# Antibody Fv variants against the Trp operon repressor

The target was the Trp operon repressor from Gammaproteobacteria.

Target sequence: MNTSSHFDQLITHLFSCQSEETLSVALQELLTPSEVTEISKRLQIFRLLEDGVPQREIAKQLGVGIATVTRGSRALKAKEGNE

Starting Fv, with each chain numbered sequentially: VH: QVQLVQSGAEVKKPGSSVKVSCKASGGDFSKLVLGWVRQAPGQGLEWVGSVIVITGETNYARKFQGRVTITADKSSNIAYMELTSLRFEDTAVYYCARASSSADRKSSGRLSYYMDVWGQGTTVTVSS VL: QSALTQPPSASGSPGQSVTISCTGTYNKNGIPLPISWYQQHAGKVPKLMIFEDSKRPSGVPDRFSGSKSGNTASLTVSGLQAEDEADYYCSSGGFYTGRFVFGGGTKLTVL

A model of the two together, with the target as the first chain:
């Protein structure tokens, strides 16, 4: 990491939050309601994908389209890029 | 550096319960993720369950679901694993271990946990 | 849930190289599992030798190396020494689940 980025600055700012409540409010100010929902569901998709739950069942459990689950699967697989 | 010290050996009868403790020192206990791994005589390593200390969230291997309870006491820096309805097959050395993850913003590898600090083990013998 | 498979034994002579395989490094959803390797001498606690497929903790000799290709991870021990005689386990820990799996172990004998 050669240069500080806006993302690095965001992470540093969020890390400065002293409580779960402050962090929650900060994220809700920074994100739209749709973005909060999408990120929250992405975490659950990752957990279920890691646990081997069939992707159709993930979509059903979380009330999301299969495309949303497939995007999550692709994201987790992309993190393996230096293998 | 984090050190994990476990309670002493236990001899138990079938049908009873055992509670093994794991005291952490040398770090921030609330930031730990602790795993419990057992090893029956002459057998391999078997994951029992884990706890994320800060949230209290636990995960248990399917084999132990309903018989194991893992807890963490932030005030004493001690985690516990309780196994109930003991059977002869539960005879094993039970280890606690710190689960760590590495993060490098330049690396594209997936996040994972690995166990880099191990307690000395607690021998639990189930006999009649 | 994933199953990691290792050969039950491996052997080599001093100074040679031995490779221990670990298969099943993708779960049912095709999600790759980062692999760790543990060494356990008889009567001792396990010791982390490799994490994230190929990284060595401080203090582990560079003659221990890890790699992963496709569905198989490998631990290679080069310049084999008598003290390398031990059991070796591959493992993976899910970051988002906190769930772990261990391979069945490989007994490495130094001839």

Structures and outcomes alike were computed, not measured, and changes in binding reflect how a prediction model rated each variant's interface.

## CDR-L3 and CDR-L1 around Glu50

L:Arg99Met, in CDR-L3, left the modelled interaction about as strong as in the starting design. (H: and L: mark heavy- and light-chain residues; target residues have no prefix.) Arginine had formed a salt bridge with Asp51, which the neutral methionine only grazed, so that bridge appeared dispensable.

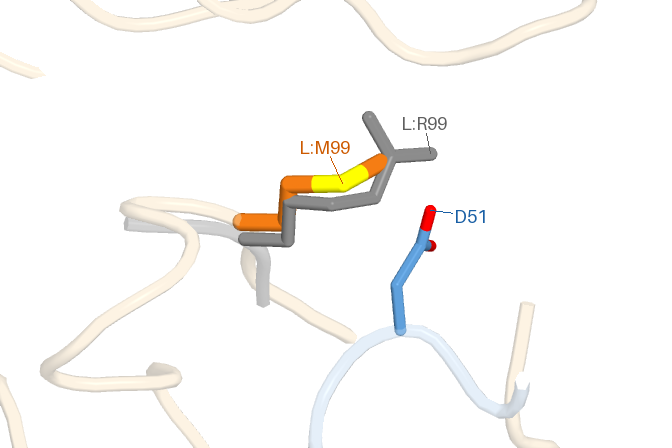
L:Arg99Met beside Asp51, with the old side chain in gray, the new one in orange and the target in blue. These views use one predicted model apiece and draw its polar contacts as dashes; only those that persist from model to model count as bonds in the text.

With H:Glu57Gln in CDR-H2 and L:Asn27Thr in CDR-L1, the Fv was less likely to bind, by the model. The salt bridge from H:Glu57 to Arg47 became a hydrogen bond. L:Asn27 had hydrogen-bonded to the backbone of Leu49 and Glu50, whereas threonine merely rested against Glu50. Either loss could have been responsible.

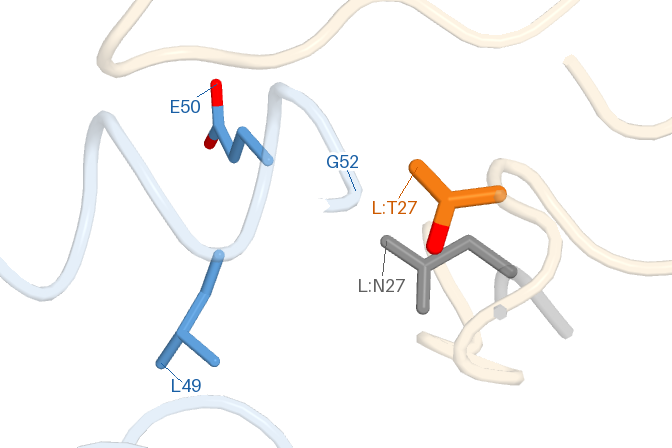
L:Asn27Thr with Leu49, Glu50 and Gly52.

L:Thr97Tyr, in CDR-L3, made no real difference to the modelled interaction. Tyrosine kept the main-chain hydrogen bond to Glu50 and lay against Arg47 and Asp51, but lacked threonine's side-chain bond to Glu50. The new packing may have offset that loss.

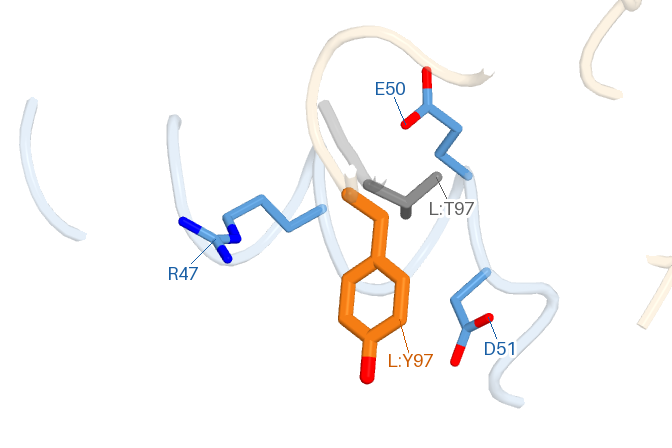
L:Thr97Tyr with Arg47, Glu50 and Asp51.

H:Arg110Ser in CDR-H3, combined with L:Asn29Ser in CDR-L1, left the Fv about as likely to bind, by the model. Serine gave up the arginine's salt bridge to Glu50 and most of its contact with Leu76 and Lys79, a surprisingly cheap loss. L:Ser29 still bonded to the target backbone, at Gly52 and Val53 instead of Leu49 and Val53.

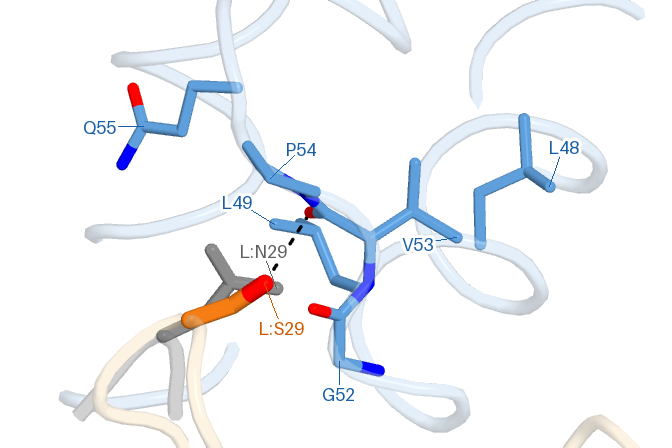
L:Asn29Ser with Leu49, Gly52 and Val53.

The modelled interaction got weaker with L:Tyr96Arg in CDR-L3. Tyrosine had nestled against Leu43, Phe46, Arg47 and Glu50. Arginine gained a salt bridge to Glu50 but stopped packing against Leu43 and Arg47, and the main-chain bonds from L:Phe95 and L:Tyr96 to Glu50 disappeared. This partly hydrophobic patch seemed to suit a broad ring better than a flexible, charged chain.

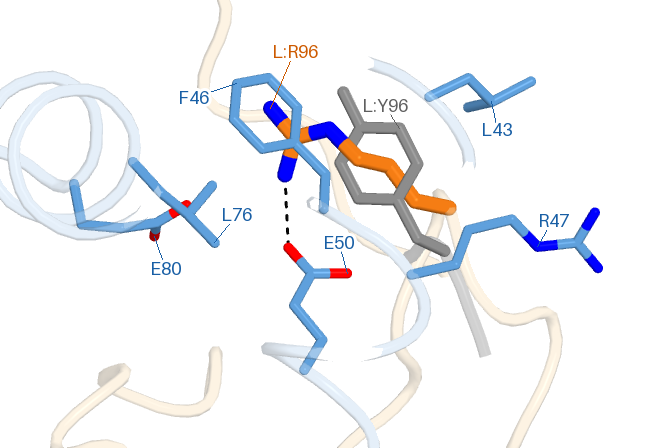
L:Tyr96Arg with Leu43, Phe46, Arg47 and Glu50.

Pairing H:Ser107Ala in CDR-H3 with L:Asn27Ile weakened the modelled interaction. Neither heavy-chain residue touched the target consistently. Isoleucine leaned on Glu50 but had no polar group to bond with the backbone, and L:Asn29 lost its packing against Leu49, as it had alongside threonine. Both results pointed to the amide of L:Asn27, though neither isolated it.

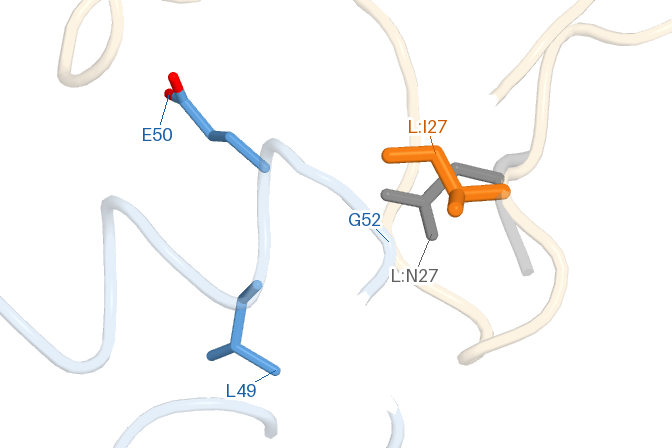
L:Asn27Ile with Leu49, Glu50 and Gly52.

## CDR-H3 near Lys79, and the light-chain loops

H:Ser108Val in CDR-H3, together with L:Asn29Ser, left the modelled interaction essentially unchanged. Valine, like serine, only skimmed the target near Lys79 and Glu80. L:Ser29 again bonded to the backbone of Gly52 and Val53, suggesting that a small hydroxyl could stand in for the amide.

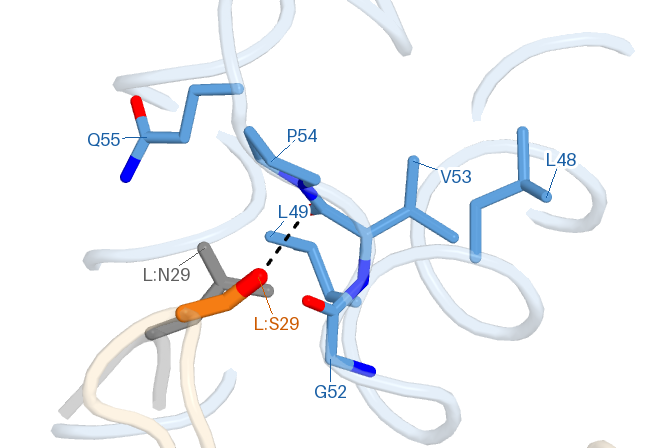
L:Asn29Ser with Leu49, Gly52 and Val53.

H:Ser108Gln alone made the Fv neither more nor less likely to bind, by the model. The longer polar side chain just brushed Lys79 and found no bonding partner, consistent with a position on the fringe of the interface.

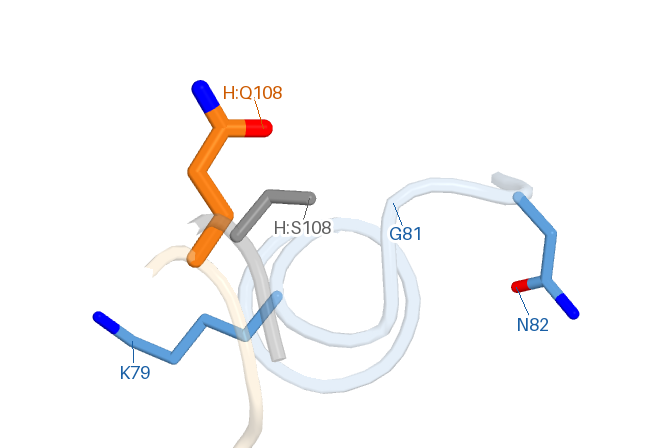
H:Ser108Gln with Lys79, Gly81 and Asn82.

With H:Ser107Gly and L:Thr97Asn, the modelled interaction got stronger. Asparagine kept the main-chain bond to Glu50 and hydrogen-bonded to Asp51, while the L:Arg99 bridge to Asp51 lapsed. Glycine came into light contact with Lys79, perhaps because it let the loop bend more freely. The credit could not be divided, and both replacements went forward in the current lead.

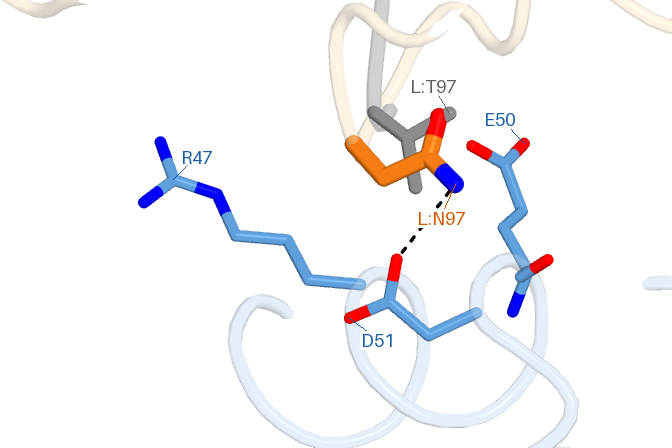
L:Thr97Asn with Arg47, Glu50 and Asp51.

## CDR-H2 and the Arg47 region

H:Glu57Asp with L:Gly94Asn in CDR-L3 was less likely to bind than the current lead, by the model. Aspartate kept the charge but, one carbon shorter, hardly reached Arg47, and the salt bridge was lost. Where glycine had scarcely met the target, L:Asn94 bonded to Asp51 and the Arg47 backbone. The lost bridge may have outweighed these gains, or the loop may have needed glycine's flexibility.

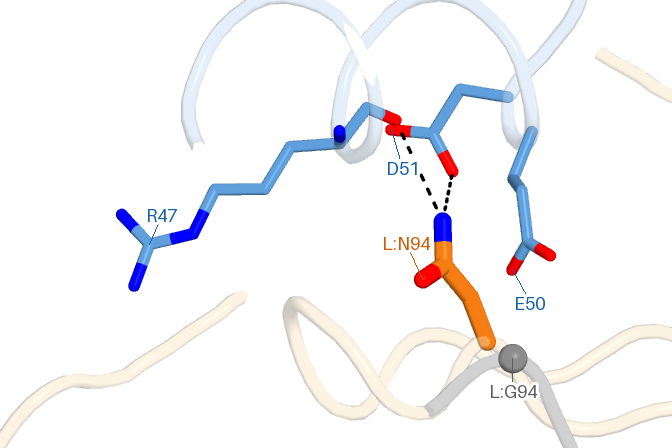
L:Gly94Asn with Arg47, Glu50 and Asp51.

H:Ile54Arg, in CDR-H2, made the Fv more likely to bind, by the model. Isoleucine had made no lasting contact, whereas the long, positive arginine formed a salt bridge with Glu20. A bridge from framework residue L:Lys68 to Glu80, present at the start, also returned. The gain probably came from engaging an unused acidic residue, and this variant became the current lead.

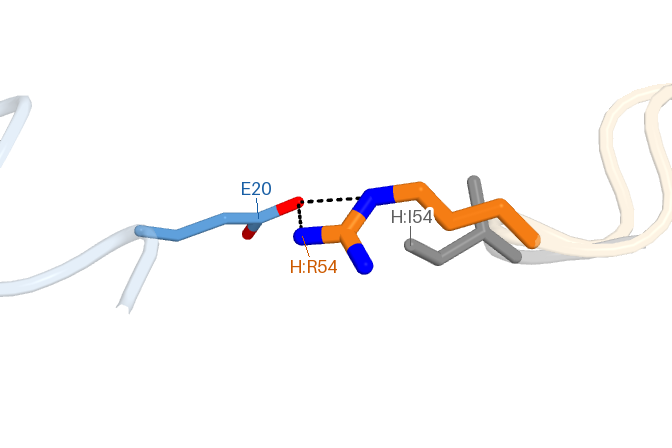
H:Ile54Arg with Glu20.

## The light chain from Leu49 to Glu80

Against that lead, L:Ile31Ala in CDR-L1 weakened the modelled interaction. Isoleucine had spanned Leu49, Leu76 and Lys77, but alanine reached only Leu49. The larger hydrophobic side chain was probably needed to fill the space between them.

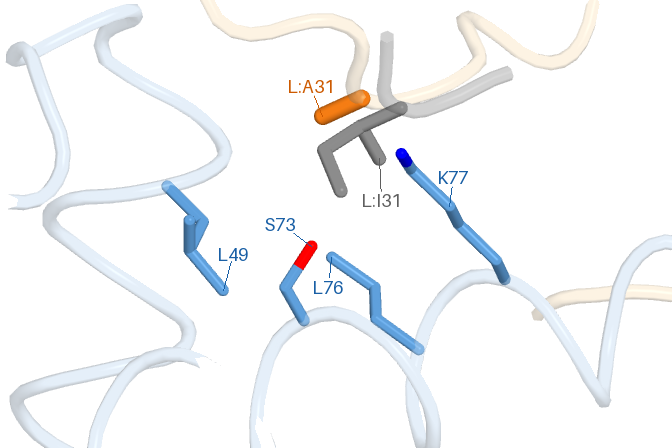
L:Ile31Ala with Leu49, Leu76 and Lys77.

L:Lys55Asn in CDR-L2, with the reversion L:Asn97Thr, left the Fv less likely to bind, by the model. Position L:55 made no stable contact with either residue. Threonine resumed its original contacts with Arg47 and Glu50 but lost asparagine's bonds to Asp51 and the Glu50 backbone. The L:Arg99 bridge returned, evidently without compensating. This supported a role for L:Asn97, although a contribution from L:Lys55 could not be excluded.

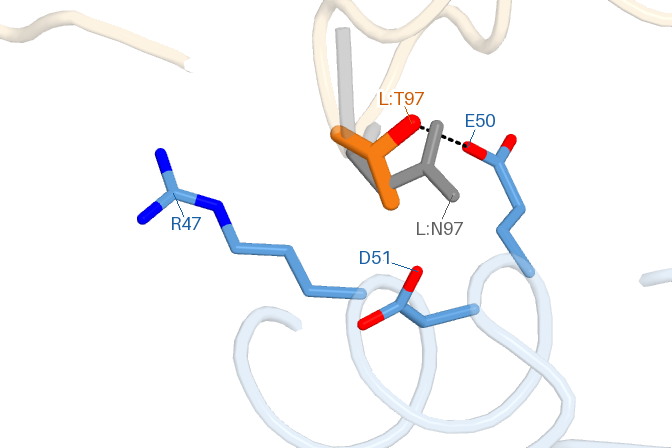
L:Asn97Thr with Arg47, Glu50 and Asp51.

The modelled interaction held roughly steady with L:Asn29Thr and L:Pro32Tyr, both in CDR-L1. Threonine touched Gly52 but made neither of asparagine's bonds to the target backbone. Proline had sat against Lys77 and Glu80; tyrosine kept only Glu80 and added a main-chain bond to it, while the L:Lys68 bridge dropped out. Gains and losses may have cancelled.

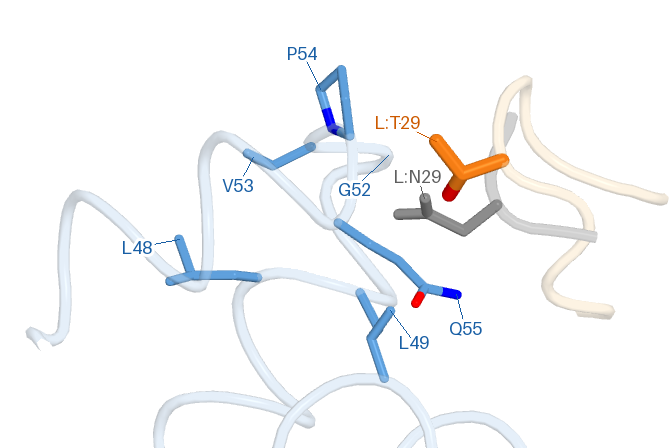
L:Asn29Thr with Leu49, Gly52 and Val53.

L:Asn97Asp made the Fv far less likely to bind, by the model. No reliable bound arrangement emerged, so its contacts could not be read. Aspartate has nearly asparagine's shape, but lacks its hydrogen-bond donor and would put a negative charge beside Glu50 and Asp51. Repulsion was the likely explanation.

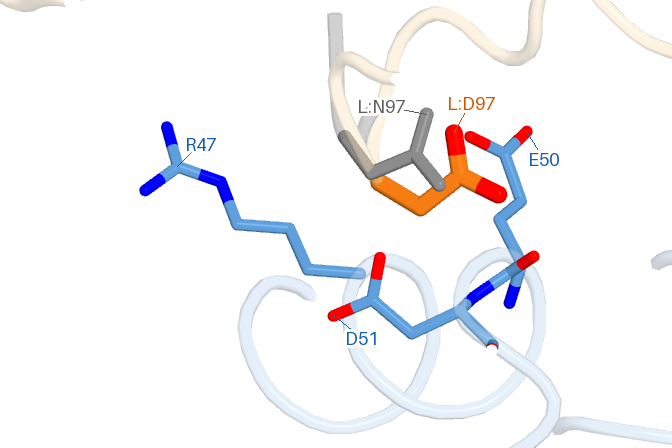
L:Asn97Asp laid onto the current lead's pose, with Arg47, Glu50 and Asp51.

H:Arg105Tyr in CDR-H3, combined with L:Pro32Ala, made the modelled interaction much weaker. H:Arg105 had bridged to Asp8 at the start but had no persistent contact in the current lead, and tyrosine made none. Alanine lost proline's packing on Lys77 and Glu80, though its main chain bonded to Glu80. The L:Lys68 bridge and the L:Tyr96 bond to Glu50 vanished, while other polar contacts appeared. A shift in the loops was possible, but the contacts did not clearly explain so large a drop.

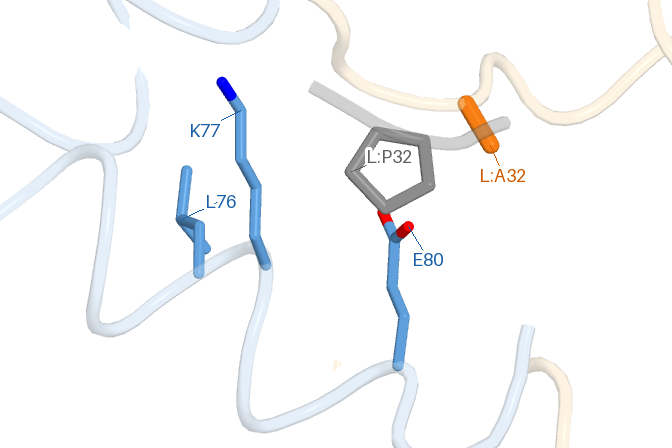
L:Pro32Ala with Leu76, Lys77 and Glu80.

## The interface as a whole

The best design carried H:Ile54Arg, H:Ser107Gly and L:Thr97Asn, and was far more likely to bind than the starting Fv, by the model. Its interface was confidently predicted and included a main-chain hydrogen bond from H:Gly107 to Lys79.

Final sequence: VH: QVQLVQSGAEVKKPGSSVKVSCKASGGDFSKLVLGWVRQAPGQGLEWVGSVIVRTGETNYARKFQGRVTITADKSSNIAYMELTSLRFEDTAVYYCARASSSADRKGSGRLSYYMDVWGQGTTVTVSS VL: QSALTQPPSASGSPGQSVTISCTGTYNKNGIPLPISWYQQHAGKVPKLMIFEDSKRPSGVPDRFSGSKSGNTASLTVSGLQAEDEADYYCSSGGFYNGRFVFGGGTKLTVL

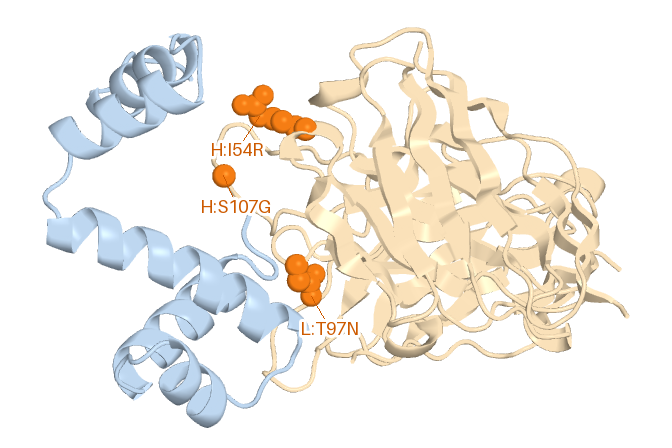
The final complex, with the target in pale blue, the binder in pale orange and side chains that differ from the start as orange spheres.

The predictions favored an aromatic ring at L:96 against Leu43, Phe46 and Arg47, and a sizeable hydrophobic side chain at L:31 across Leu49, Leu76 and Lys77. They also favored a long positive side chain at H:54 for Glu20. Paired replacements suggested a neutral amide at L:97 for Glu50 and Asp51, asparagine at L:27 for the Leu49 and Glu50 backbone, and an acid at H:57 long enough to reach Arg47. H:Gly107 belonged to the best design but was never tested alone.

Positions L:29, L:99, H:108 and H:110 tolerated the replacements tried, so not every salt bridge appeared necessary. The changes to avoid, by the model, were above all a negative charge at L:97 and the combination of H:Arg105Tyr with L:Pro32Ala, followed by trading the L:96 ring for arginine or shrinking L:31.